The target is a coil-containing protein from unclassified Caudoviricetes.

Target sequence: MKIIEGRIVKPVPLEELKGGDVFLFENDYYMKTIGFVKDVGHLGVVNLETGDRFEMLRSEQVVPVEAELHIK

Starting nanobody, numbered sequentially along the chain: QVQLQESGGGLVQPGGSLRLSCAASGRLALMNPMSWFRQAPGKEREFVATANYSGDLTFYADSVQGRFTVSRDNAKNTVYLQMNSLKPEDTAVYYCAISRSIDDPEDVAYWGQGTQVTVSS

All structures and binding effects here are computational predictions, and none comes from experimental measurement.

The binder's N52, in CDR2, hydrogen-bonds to target D39 and rests against it. What does N to W at position 52 do?

Prediction: The design ranks far worse, and no reliable binding pose emerges. The bulky indole probably cannot reproduce the small amide's fit against D39.

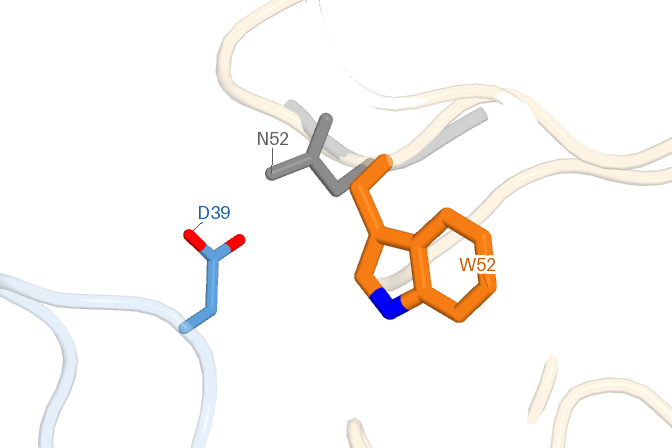
N to W at position 52 near target D39, overlaid on the earlier pose, with the old side chain gray, the new one orange and target residues blue. These views use one predicted model apiece and draw its polar contacts as dashes; the text goes by what most predictions agree on, which may be fewer bonds.

In the binder's CDR3, S101 grazes target E55 and Y110 lies against target F54. What follows from S to G at position 101 with Y to W at position 110?

Prediction: The modelled interface deteriorates. W110 still meets F54, but G101 makes no lasting contact. Binder M31 loses its backbone hydrogen bond to target H42, and binder R100 and D107 lose contacts with target R53. Added flexibility or bulk may shift the loop.

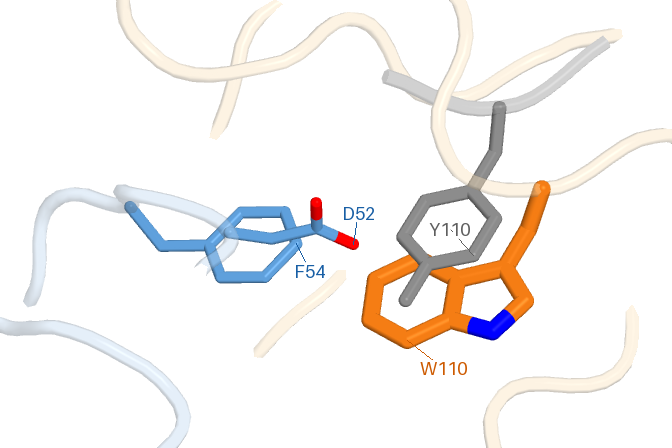
Y to W at position 110, with target D52 and F54.

Binder L57, in CDR2, has no consistent target contact. Does L to I at position 57 matter?

Prediction: The mutation is predicted to be harmless but brings no gain, so L57 stays. Isoleucine also sits clear of the target, which likely explains the tie.

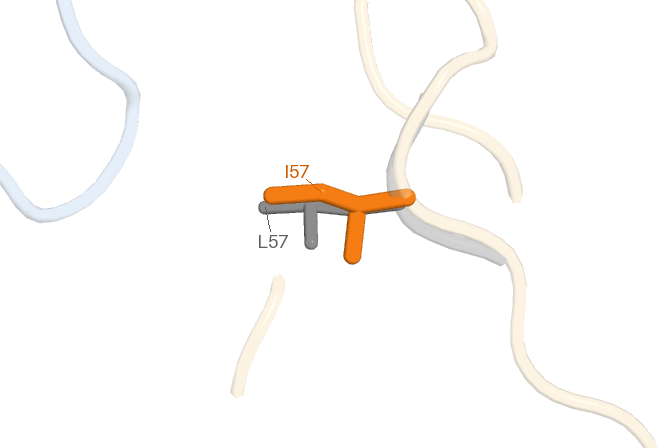
L to I at position 57, with no target residue near enough to draw.

With binder L57 free of contacts and Y110 against target F54, how does L to K at position 57 with Y to F at position 110 fare?

Prediction: It ranks better and becomes the working design. K57 brushes target K38, which binder I102 stops packing against, and F110 keeps the F54 contact. A ring without a hydroxyl may suit that nonpolar neighbor, though this pair cannot separate the two effects.

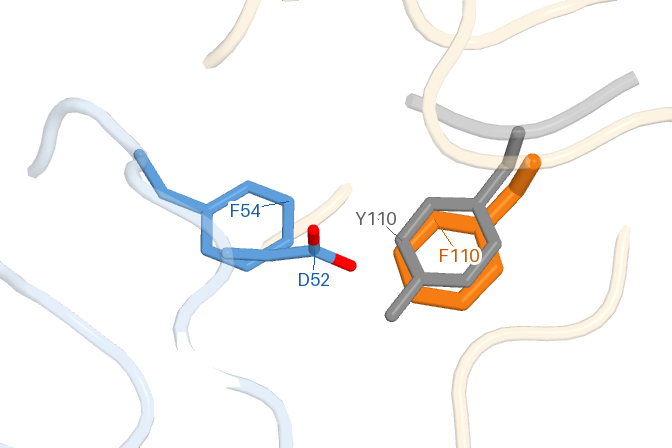
Y to F at position 110, with target D52 and F54.

Binder S54, in CDR2, lightly touches target D39. What about S to N at position 54?

Prediction: This design ranks worse. N54 leaves D39, and CDR1 contacts rearrange: some form, but binder L28 loses its hold on target E26 and Y30, and binder N32 on target F54. The site may favor serine's small size.

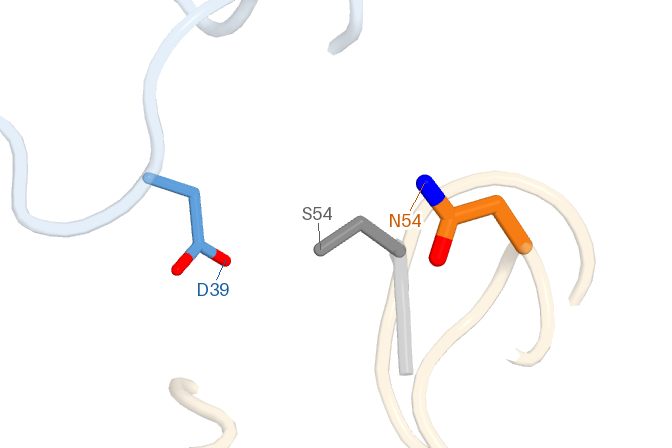
S to N at position 54, with target D39.

In CDR1, binder G26 skims target E26, while L28 makes a backbone hydrogen bond to E26 and nestles against target Y30, F54 and M56. What results from G to R at position 26 with L to G at position 28?

Prediction: The modelled interface deteriorates sharply, leaving no dependable pose. Removing leucine from its hydrophobic patch is a plausible cause, although both residues change together.

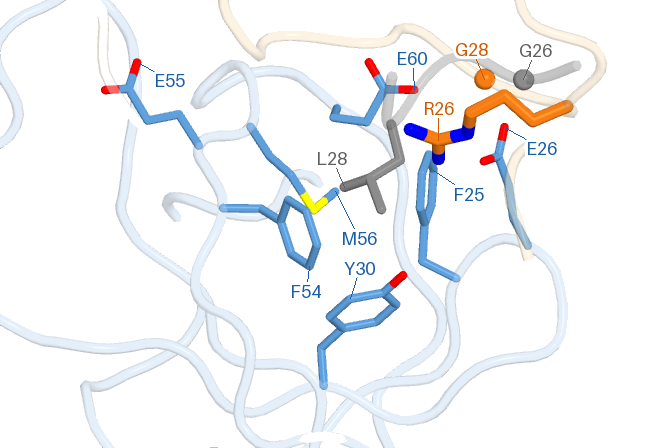
G to R at position 26 and L to G at position 28, overlaid on the earlier pose, with target residues including E26, Y30, F54 and M56.

Binder R27, in CDR1, lies against target E60, forms a salt bridge with it and makes a backbone hydrogen bond to target E26. How does R to L at position 27 rank?

Prediction: It ranks far worse, without a convincing pose. Leucine cannot pair with a carboxylate, so the positive charge probably matters.

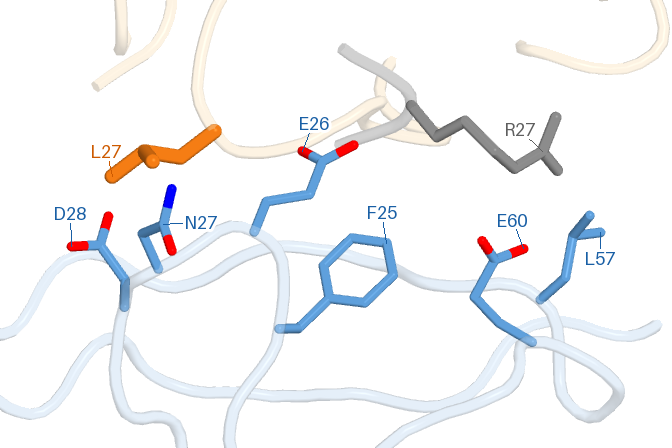
R to L at position 27, overlaid on the earlier pose, with target residues including E26 and E60.

Binder S54 grazes target D39, and F110 rests on target F54. What is the effect of S to D at position 54 with F to Y at position 110?

Prediction: The pair is predicted to be harmful. D54 has no stable contact, Y110 still meets F54, and binder R27 no longer packs against target E60. Aspartate may be repelled by D39, and the restored hydroxyl may also contribute.

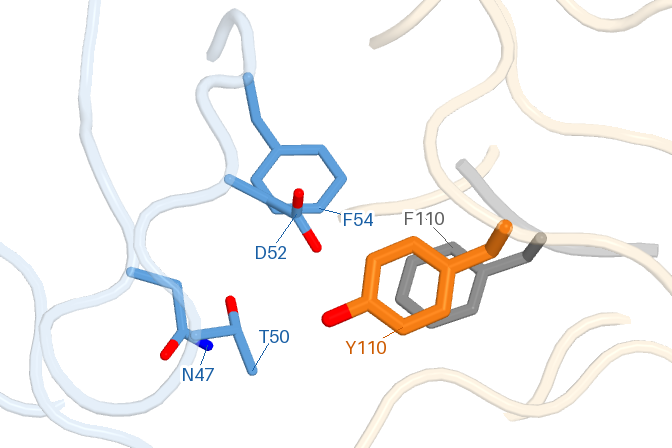
F to Y at position 110, with target N47, T50, D52 and F54.

Binder M31, in CDR1, fits among target F25, M56, L57 and E60, with a backbone hydrogen bond to H42. Binder Y53, in CDR2, leans on target H42 and L57. What comes of M to W at position 31 with Y to Q at position 53?

Prediction: The design ranks much worse and has no trustworthy pose. Tryptophan may crowd methionine's site, while glutamine gives up an aromatic surface. Either could be responsible.

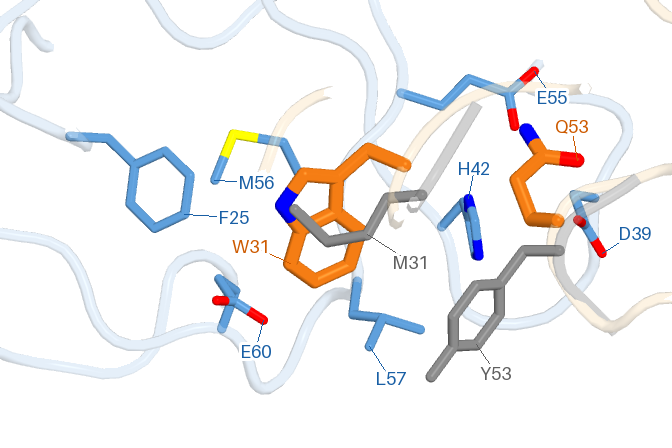
M to W at position 31 and Y to Q at position 53, overlaid on the earlier pose, with target residues including F25, H42, M56 and L57.

Binder K57 only brushes target K38. What happens with K to G at position 57?

Prediction: The ranking is about level, and K57 stays. Glycine has no lasting contact, so lysine apparently adds little. This points to F110 as the likelier source of their joint gain.

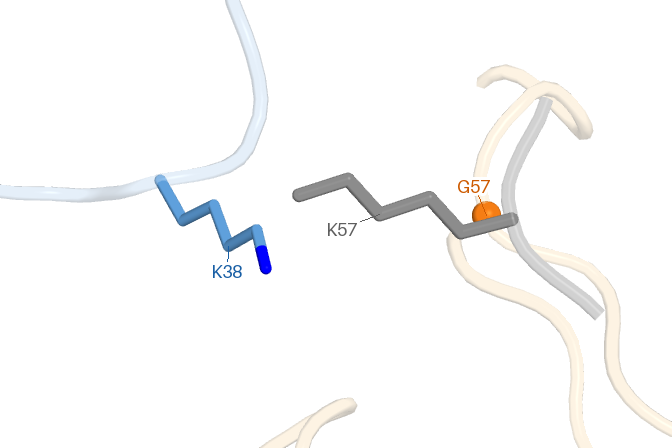
K to G at position 57, with target K38.

Binder R27 pairs with target E60, and Y53 covers target H42 and L57. How does R to G at position 27 with Y to R at position 53 turn out?

Prediction: The pair is predicted to be very harmful, and no pose is well supported. Both a salt bridge partner and a packing ring are removed, so their costs cannot be separated.

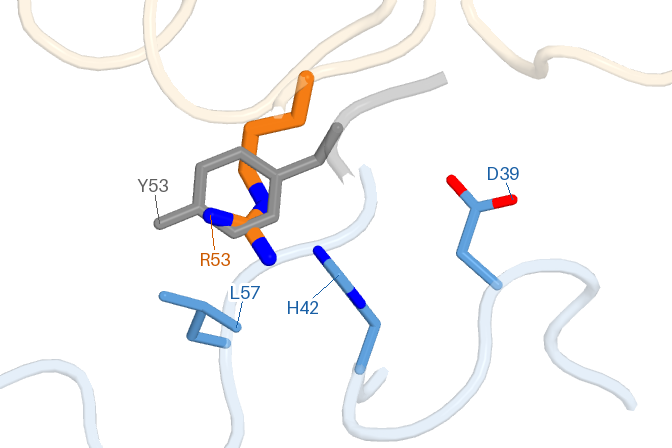
Y to R at position 53, with target D39, H42 and L57.

Binder M31 sits among target F25, M56, L57 and E60. What does M to H at position 31 do?

Prediction: The modelled interface deteriorates greatly, with no credible pose. A rigid, polar ring seems poorly suited to this largely hydrophobic site.

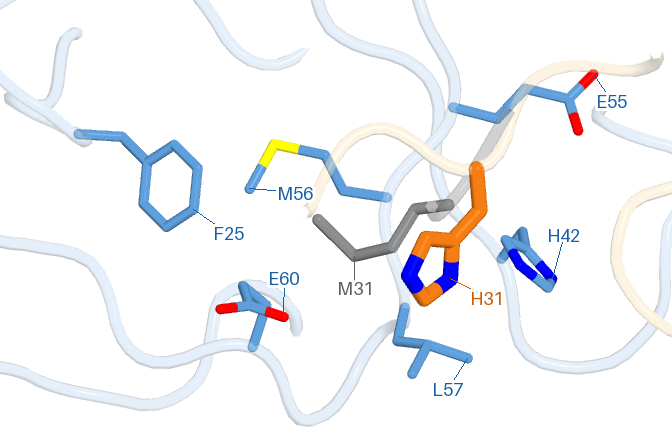
M to H at position 31, with target F25, H42, E55, M56, L57 and E60.

Binder R27 bridges to target E60. Binder N32, in CDR1, touches target F54 and E55 and hydrogen-bonds to the E55 backbone. What follows from R to F at position 27 with N to R at position 32?

Prediction: This design ranks far worse and lacks a reliable pose. Losing the charge at position 27 could be enough, so the effect of R32 remains uncertain.

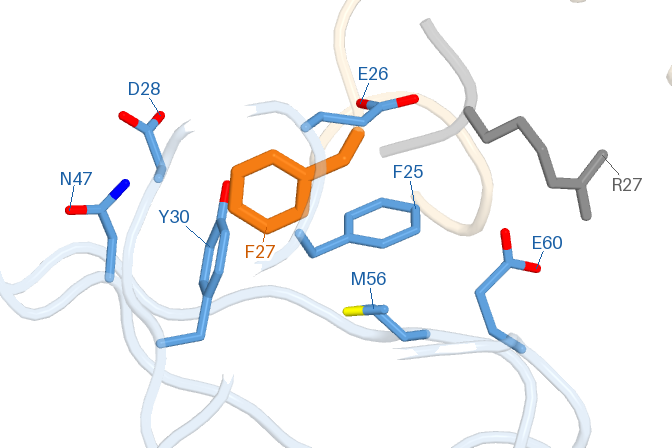
R to F at position 27, overlaid on the earlier pose, with target residues including F25, E26 and E60.

Binder M31 lies against target F25, M56 and L57, and R100, in CDR3, forms a salt bridge with target D52. What about M to I at position 31 with R to K at position 100?

Prediction: Though conservative, the pair is predicted to be strongly harmful, leaving the pose unresolved. Branched isoleucine may fit less well than flexible methionine, or lysine may pair less well with D52.

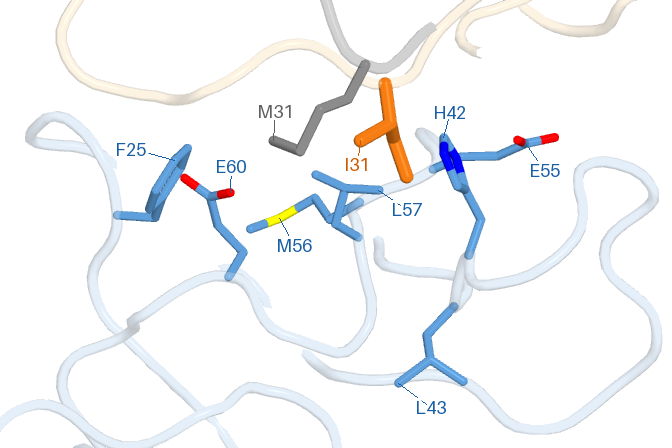
M to I at position 31, overlaid on the earlier pose, with target residues including F25, M56 and L57.

Binder N32 contacts target F54 and E55, hydrogen-bonding to the latter's backbone. How does N to Q at position 32 fare?

Prediction: The modelled interface improves, and Q32 joins the working design. It keeps the F54 contact and the hydrogen bond, although packing on E55 and binder M31's bond to target H42 disappear. The longer amide may seat the loops better, but its own contacts do not explain the gain.

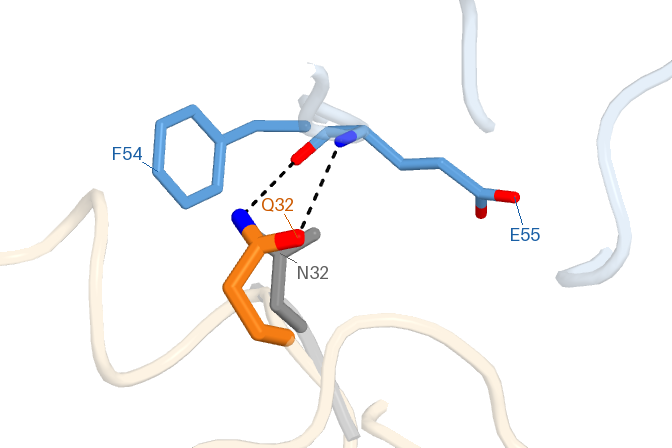
N to Q at position 32, with target F54 and E55.

Binder Y53 and S54 now both hydrogen-bond to target D39, and Y53 still rests on target H42 and L57. What results from Y to N at position 53 with S to T at position 54?

Prediction: The design ranks far worse. N53 only grazes H42, T54 makes no lasting contact, and binder N52 and L28 lose packing on target D39 and Y30, respectively. Losing the ring, adding a methyl group, or both may unseat CDR2.

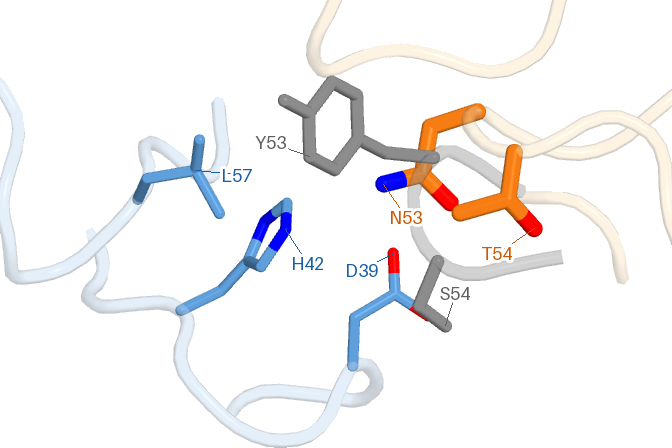
Y to N at position 53 and S to T at position 54, with target D39, H42 and L57.

Binder G26 skims target E26, and D56, in CDR2, sits near the like charge of target D39. What is the effect of G to R at position 26 with D to Y at position 56?

Prediction: The pair is predicted to be helpful and enters the working design. R26 lies along E26, hydrogen-bonds to its backbone and forms a salt bridge with target D28. Y56 has no consistent contact but removes a likely repulsion, so either mutation may contribute. R26's fit here suggests that losing L28 drove the earlier setback at positions 26 and 28.

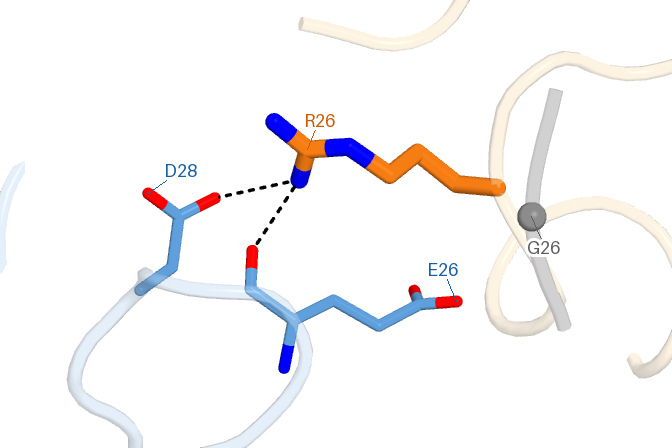
G to R at position 26, with target E26 and D28.

The best design overall carries R26, Q32, Y56, K57 and F110: QVQLQESGGGLVQPGGSLRLSCAASRRLALMQPMSWFRQAPGKEREFVATANYSGYKTFYADSVQGRFTVSRDNAKNTVYLQMNSLKPEDTAVYYCAISRSIDDPEDVAFWGQGTQVTVSS

It ranks far better than the start, and its interface is predicted with moderate confidence.

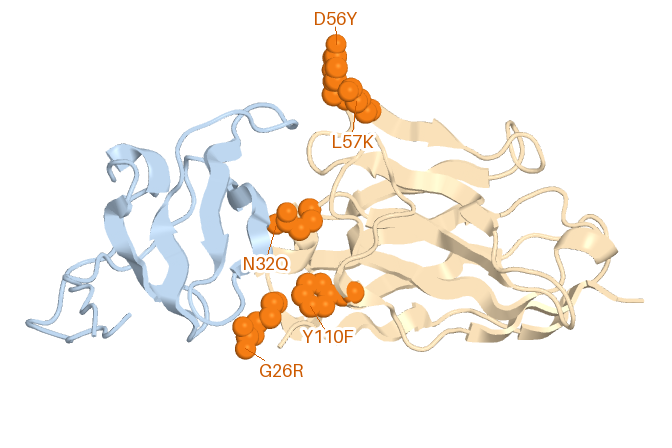
The final complex, with the target pale blue, the binder pale orange and side chains that differ from the start as orange spheres.

For this target, the predictions favor a CDR1 that combines positive charge with hydrophobic packing. Binder R26 and R27 face target D28, E26 and E60. L28 covers target Y30, F54 and M56, while flexible M31 fits among target F25, M56 and L57. Q32 supplies an amide for the target E55 backbone.

In CDR2, they favor small polar N52 and S54 at target D39, with aromatic Y53 against target H42 and L57. In CDR3, F110 rests on target F54, and I102 and D103, both untested, meet target K38. Binder position 57 tolerates varied side chains.

The predictions argue against removing the charge at binder position 27, enlarging positions 52 or 54, or putting a ring at position 31. Less certainly, because the evidence comes from paired mutations, they disfavor losing L28 or Y53 and placing acidic residues near target D39.